# A minibinder interface with the HSDR_N domain

The starting design is a 94-residue minibinder that lays its strands and adjoining loops across helices and loops of its target, the N terminus of a type I restriction enzyme R protein (HSDR_N) from Halobacteria. All structures and outcomes described here are model predictions, not experimental results.

Target sequence: MTSEKTTSTSITDHSGLAEQLLRVYENFADEFSRRDVPVHLSNVAREGKYLKGKKLGQHPERFVEQYLIWPTLELLDYEFWAQPYGYPKWDKTRPDFAIKNFDCGLDCAVIGEVKTPNKFEYGKEQMEDYLKSDLGEATVGITTDGVRWNIEARPEKSSELLEVVDVNFHDVVRKLPSRHEERESYPSHRTRQEMEMVELLKRESVEGKAAKALTEAVGE

Starting binder sequence: MKVKLIKKKLIFSKGDNSAFNLILEIDKDGKKRNLFVEYNKGRRQLHLFESDKDLKELEDLIDKGEYPEGKDVLNSFDEEEVEQIKKFIDKEIQ

The binder's fourth strand runs through the middle of the site, where Q45 hydrogen-bonds to target E65 and W70, and H47 to target R62 and Q83. To one side, binder N21, E38, F49 and Y67 gather around the target's G57–H59 loop. Binder residues from L74 to E79 reach target Y85, T93 and R94, while F12 and R43 meet target helices from loops at the rim.

Each trial is compared with the reference, the best design up to that point.

## The sheet face and its flanking loops

Trial 1 makes the replacement Q45Y, and predicted affinity falls sharply. The glutamine hydrogen-bonds to target E65 and W70 while lying against W70 and A82. The variant cannot be placed reliably, so its contacts are unknown. A bulky, rigid ring probably cannot reproduce the fit of a slender amide.

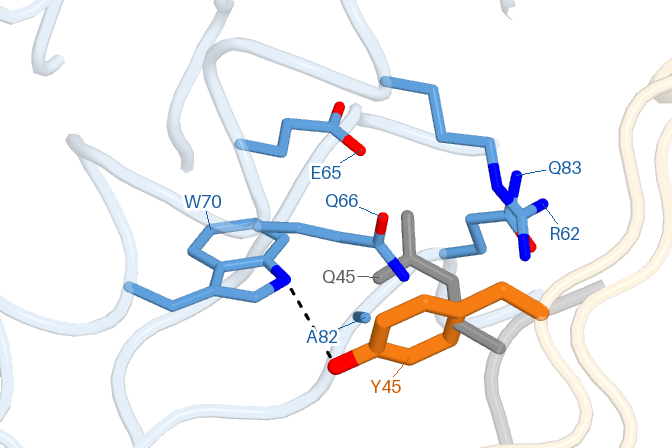
Q45Y near target E65, W70 and A82, with the old side chain in gray, the new one in orange and target residues in blue. Each close-up shows one of several predicted models, with close polar atoms joined by dashes; the text follows the consensus of the predictions, so the two can differ.

In trial 2, L74A gives lower predicted affinity. This loop leucine rests against target Q83 and R94, whose side chains offer nonpolar stems beneath their polar tips. Alanine is presumably too short to cover them, although the variant's binding geometry is too uncertain to confirm this.

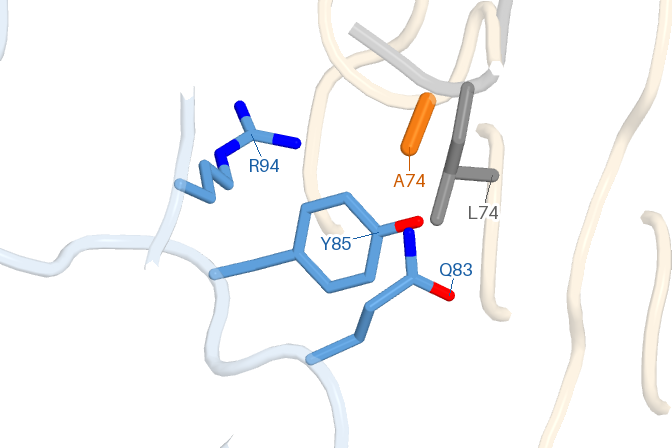
L74A beside target Q83, Y85 and R94.

F49R, in trial 3, leaves predicted affinity about the same and is not kept. The fourth-strand phenylalanine leans on target H59, whereas arginine only grazes it, and the hydrogen bonds to H59 from binder E38 and the P68 backbone disappear. The interface appears to tolerate some loosening around this histidine.

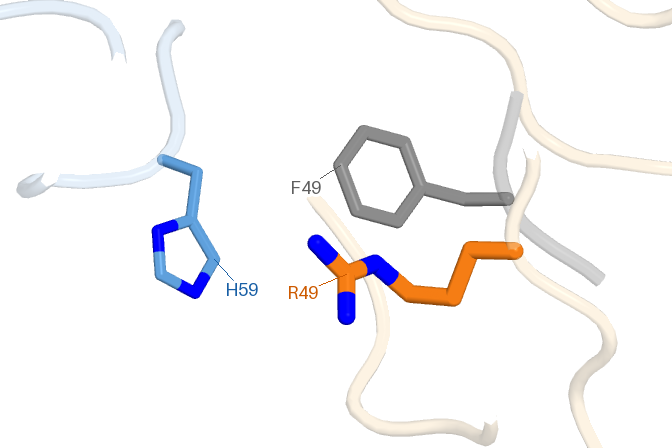
F49R next to target H59.

Trial 4 introduces Y67M into a binder loop and is inferior by the score. The tyrosine lies along target G57, Q58 and H59, but no dependable arrangement emerges with methionine. Glycine leaves the target backbone exposed, and a flat ring may cover that surface better than a flexible chain.

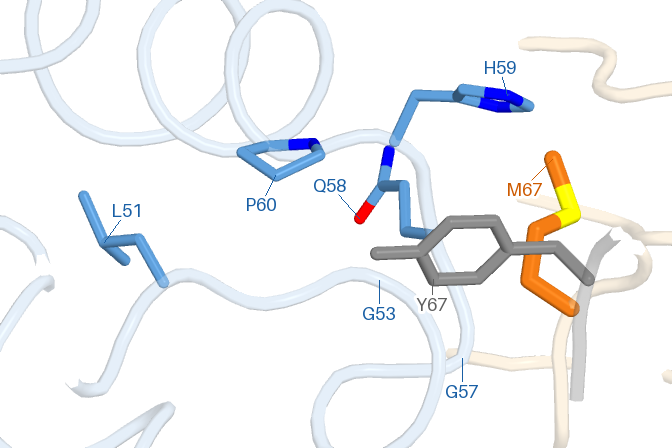
Binder Y67M alongside target G57, Q58, H59 and P60.

Trial 5 combines N40H+G65E+D78W, and predicted affinity is much lower. In the reference, binder N40 contacts target Q66, G65 skims target K54 and G57, and D78 meets target Y85. Each replacement adds bulk, but the variant's placement is unresolved and the loss cannot be assigned to any one of them.

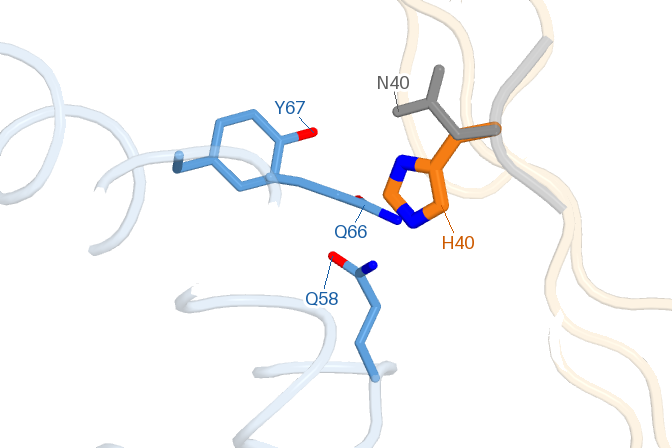
N40H near target Q58, Q66 and Y67, with the variant superimposed on the earlier design's pose.

E38R+Q45D+L74M, in trial 6, is expected to reduce affinity greatly. It alters the residues that hydrogen-bond to target H59, E65 and W70, along with the leucine against target Q83 and R94. No trustworthy complex is obtained. Aspartate near the target's acidic E65 is one possible liability, though the trial does not isolate it.

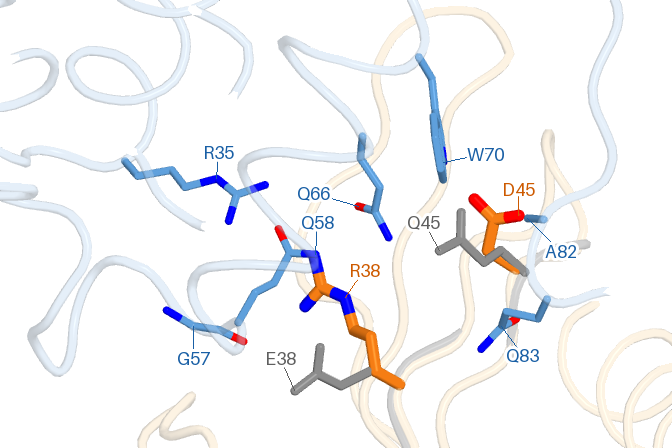
Q45D and E38R near target Q58, Q66, W70 and A82, with the variant superimposed on the earlier design's pose.

With H47R in trial 7, predicted affinity falls. The histidine both nestles against and hydrogen-bonds to target R62 and Q83. Arginine's contacts cannot be read with confidence, but it is longer and would bring a positive charge toward R62, so it plausibly fits less well than the compact ring. The starting design remains the reference.

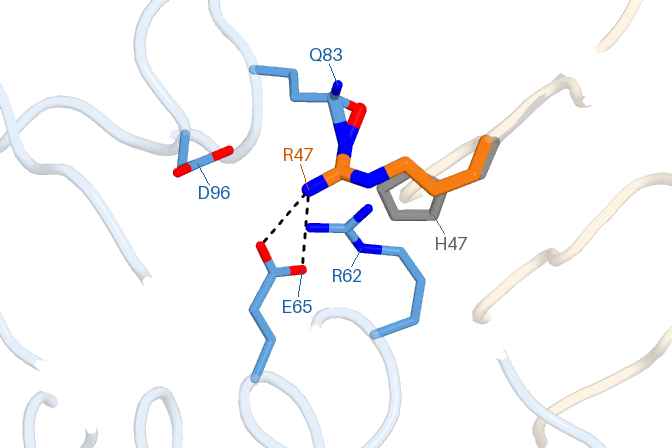
H47R among target R62, E65, Q83 and D96.

## Along the target's P60–E74 helical stretch

Trial 8 makes the loop replacement R43Y, and predicted affinity rises sharply. Arginine touches target W70 and forms a salt bridge with E74. Tyrosine gives up the charge pair but settles against target Q66, W70, E74 and F80. This partly aromatic patch seems to reward a broad ring more than a salt bridge, which must compete with water.

Nearby, binder N17 gains a hydrogen bond to the target's Q66 backbone and contact with target Y67. Binder N40 also bonds to Q66, while P68 loses its backbone bond to target H59. R43Y is carried forward in the new reference.

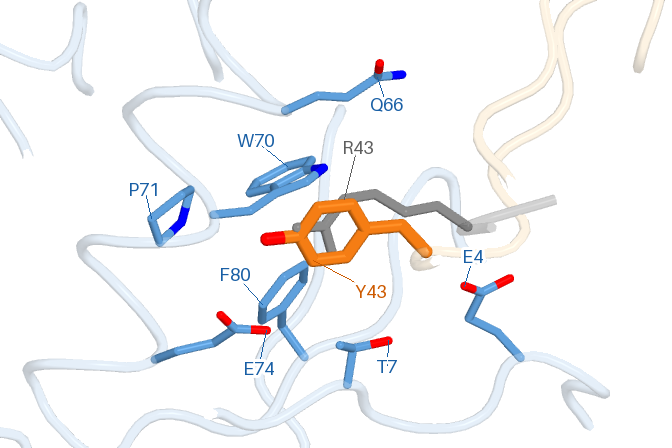
R43Y with target Q66, W70, E74 and F80.

In trial 9, E38R alone is far inferior by the score. The third-strand glutamate touches and hydrogen-bonds to target H59, whereas the arginine variant finds no well-defined placement. A longer, positively charged side chain may be hard to accommodate here, with target R62 close by.

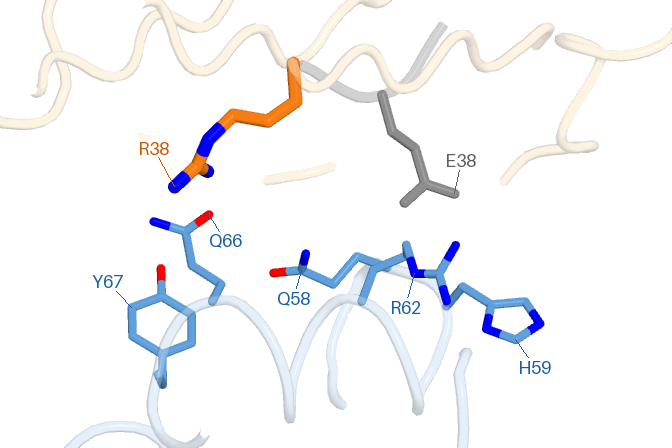
E38R near target Q58, H59, R62 and Q66.

Predicted affinity is lower with L46E, the replacement in trial 10. The leucine makes only glancing contact with target Q83, and the glutamate forms a salt bridge with target R62. However, the binder shifts: its F12 leaves target E31 and R34 for Q66, and its K14 moves from target R34 to pair with E74. The new charge pairs apparently do not compensate for disturbing the earlier fit.

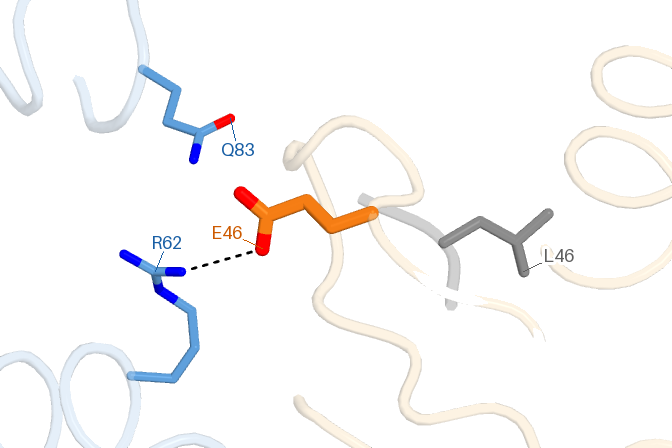
L46E beside target R62 and Q83, with the old binder superimposed on the new pose.

Trial 11, Q45T+F49Y+E79Q, is expected to reduce affinity. T45 touches target W70 and A82 but lacks the bonds that the reference glutamine makes to E65, Q66 and W70. Y49 stays against target H59 and adds a bond to R62, and Q79 preserves contact with target Y85. Binder F12 again leaves target E31 and R34. Threonine's short reach is a reasonable suspect, but its effect cannot be separated from the others.

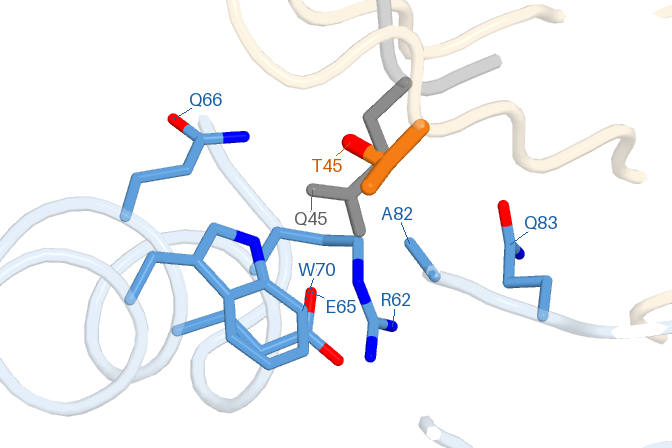
Q45T facing target E65, Q66, W70 and A82.

In trial 12, E38H makes predicted affinity fall steeply. Histidine bonds to target Q58 and Q66 instead of H59, and binder N17 loses its hold on target Q66 and Y67. The ring finds polar partners, but perhaps in a geometry that unsettles the neighboring contacts.

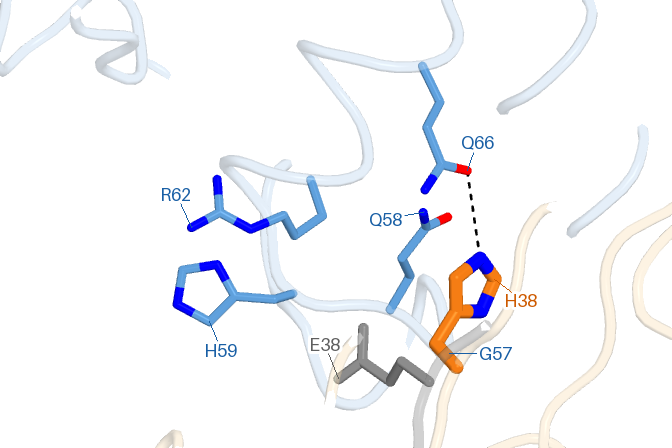
E38H among target Q58, H59, R62 and Q66.

Trial 13 introduces H47Y and is far inferior by the score. Tyrosine still lies against target R62 and Q83 and bonds to R62, but exchanges the Q83 hydrogen bond for one to E65. Binder F77 also loses a backbone bond to target Y85. These modest changes do not fully explain so large a loss, although together with H47R they suggest a site poorly suited to side chains larger than histidine.

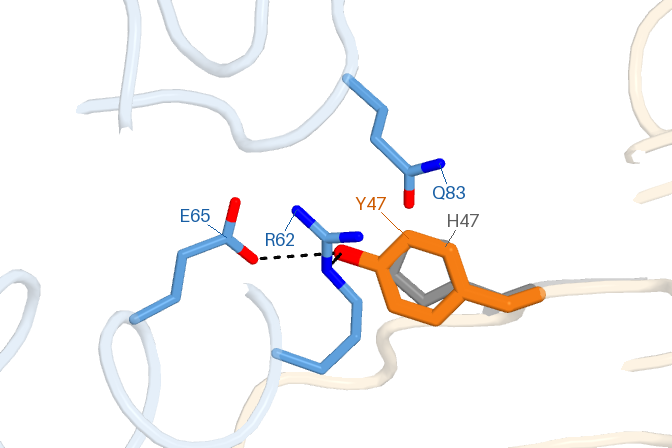
H47Y with target R62, E65 and Q83.

## Binder loops at the rim

Trial 14 adds F12P to the R43Y reference, and predicted affinity is higher. Phenylalanine rests against target E31 and R34. With proline, the backbone at this position hydrogen-bonds to target R35, and neighboring binder I11 also meets that arginine. Proline restricts backbone rotation, so the benefit may come from the shape of the loop. F12P is retained.

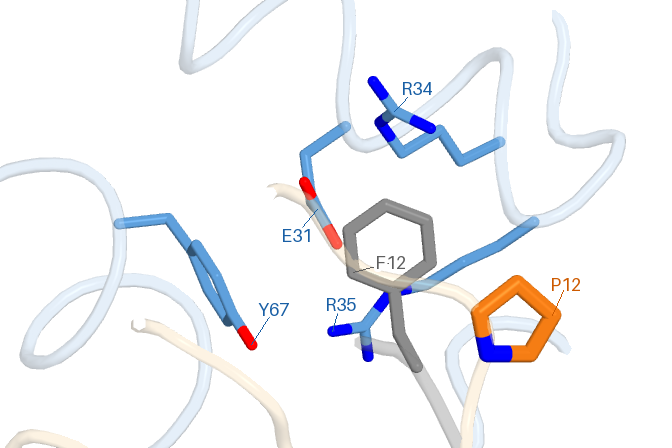
F12P opposite target E31, R34, R35 and Y67.

G42K+F49Y+P68Q, in trial 15, is superior by the score. Where glycine has no persistent contact, K42 forms a salt bridge with target E74, the earlier partner of binder R43. Y49 keeps the ring contact with target H59 and adds a hydrogen bond to it. Q68 bonds to H59 through its backbone, where proline only brushes it. Binder S13 gains a bond to target E31, while P12 loses its bond to target R35.

All three replacements enter the reference, and none can be credited alone. F49Y also occurs in the inferior combination of trial 11, so its own value remains open.

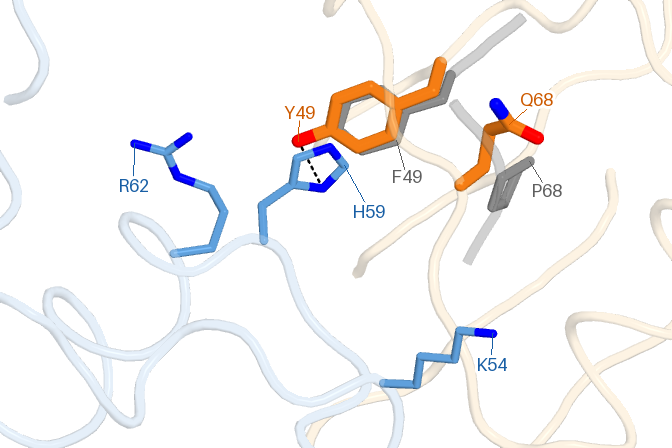
F49Y and P68Q around target K54, H59 and R62.

## The target's K54–H59 segment

Trial 16 combines N21W+E38A+V82L, and predicted affinity falls a long way. W21 preserves the bond to the target's G57 backbone, and L82 contacts target Y85 as valine does. A38, however, loses the glutamate's contacts with target Q58 and H59. The bonds from binder N40 to target Q66 and from binder H47 to target R62 also vanish. Shortening residue 38 is a plausible cause, but the added bulk elsewhere may contribute.

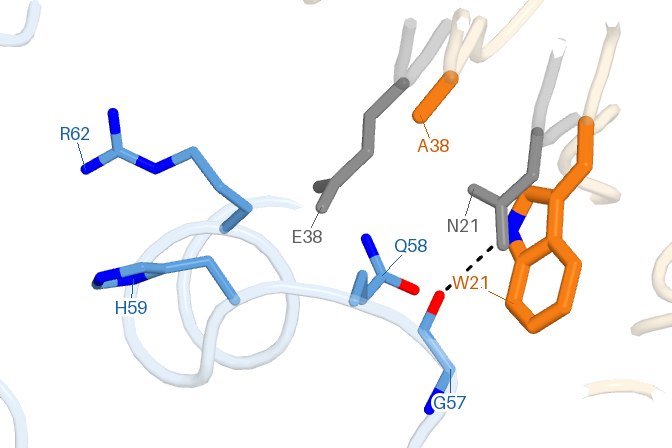
E38A and N21W near target G57, Q58, H59 and R62.

In trial 17, E38Q is about level with the reference by the score. Glutamine stays against target Q58 and bonds to the G57 backbone instead of H59. Neither the negative charge nor the H59 bonds therefore seem essential. Set beside arginine and histidine, this result suggests that the position favors a polar side chain of glutamate's length and shape. The reference keeps E38.

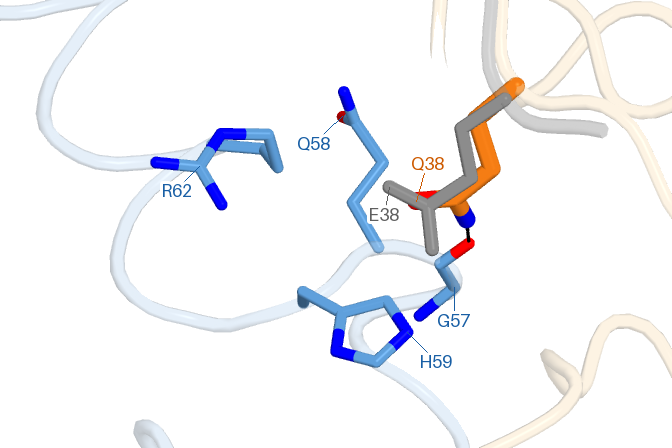
E38Q beside target G57, Q58, H59 and R62.

Trial 18 makes the loop replacement E66Y, with predicted affinity essentially unchanged. The glutamate touches target K54, and tyrosine extends that contact to K55, while bonds around binder residues 12–14 rearrange. Covering flexible lysines at the edge of the site may offer little, and the replacement is not kept.

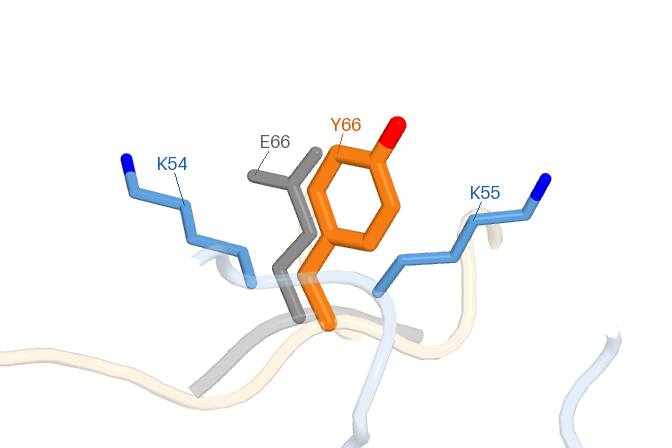
E66Y next to target K54 and K55.

## The whole interface

The best design overall is that of trial 15, which carries F12P+G42K+R43Y+F49Y+P68Q. It is far superior to the start by the score, and its interface is predicted with confidence.

Final binder sequence: MKVKLIKKKLIPSKGDNSAFNLILEIDKDGKKRNLFVEYNKKYRQLHLYESDKDLKELEDLIDKGEYQEGKDVLNSFDEEEVEQIKKFIDKEIQ

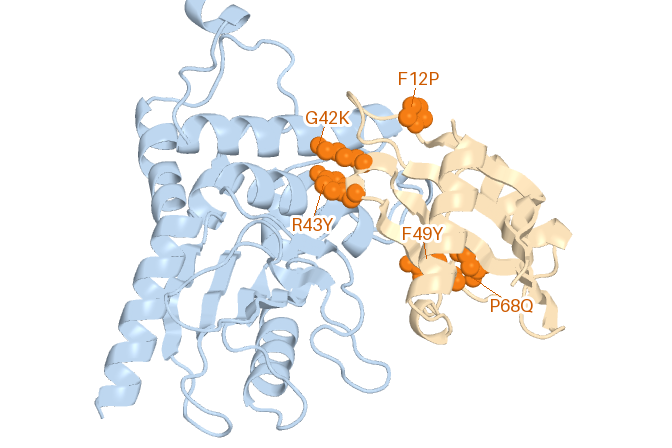
The final complex, with the target in pale blue, the binder in pale orange and side chains that differ from the start as orange spheres.

## What this target asks of a binder

The predictions favor a center of closely fitted polar side chains: glutamate or glutamine at binder position 38 beside the target's G57–H59 loop, glutamine at 45 for target E65 and W70, and histidine at 47 for target R62 and Q83.

Around that center they favor broad packing surfaces. Tyrosine at binder position 43, against target W70 and F80, gives the clearest predicted gain. Tyrosine at 67 covers the target's G57–H59 loop, and leucine at 74 rests against target R94. At the rim, proline at 12 is expected to enhance affinity, as is the combination of binder K42, Y49 and Q68, which engages target E74 and H59.

The predictions disfavor tyrosine at binder positions 45 and 47, arginine at 38 and 47, histidine at 38, methionine at 67 and alanine at 74. They also disfavor glutamate at 46, whose new salt bridge comes with a displaced binder. On this surface, the modelled gains come from keeping the polar center intact and improving the contacts around it.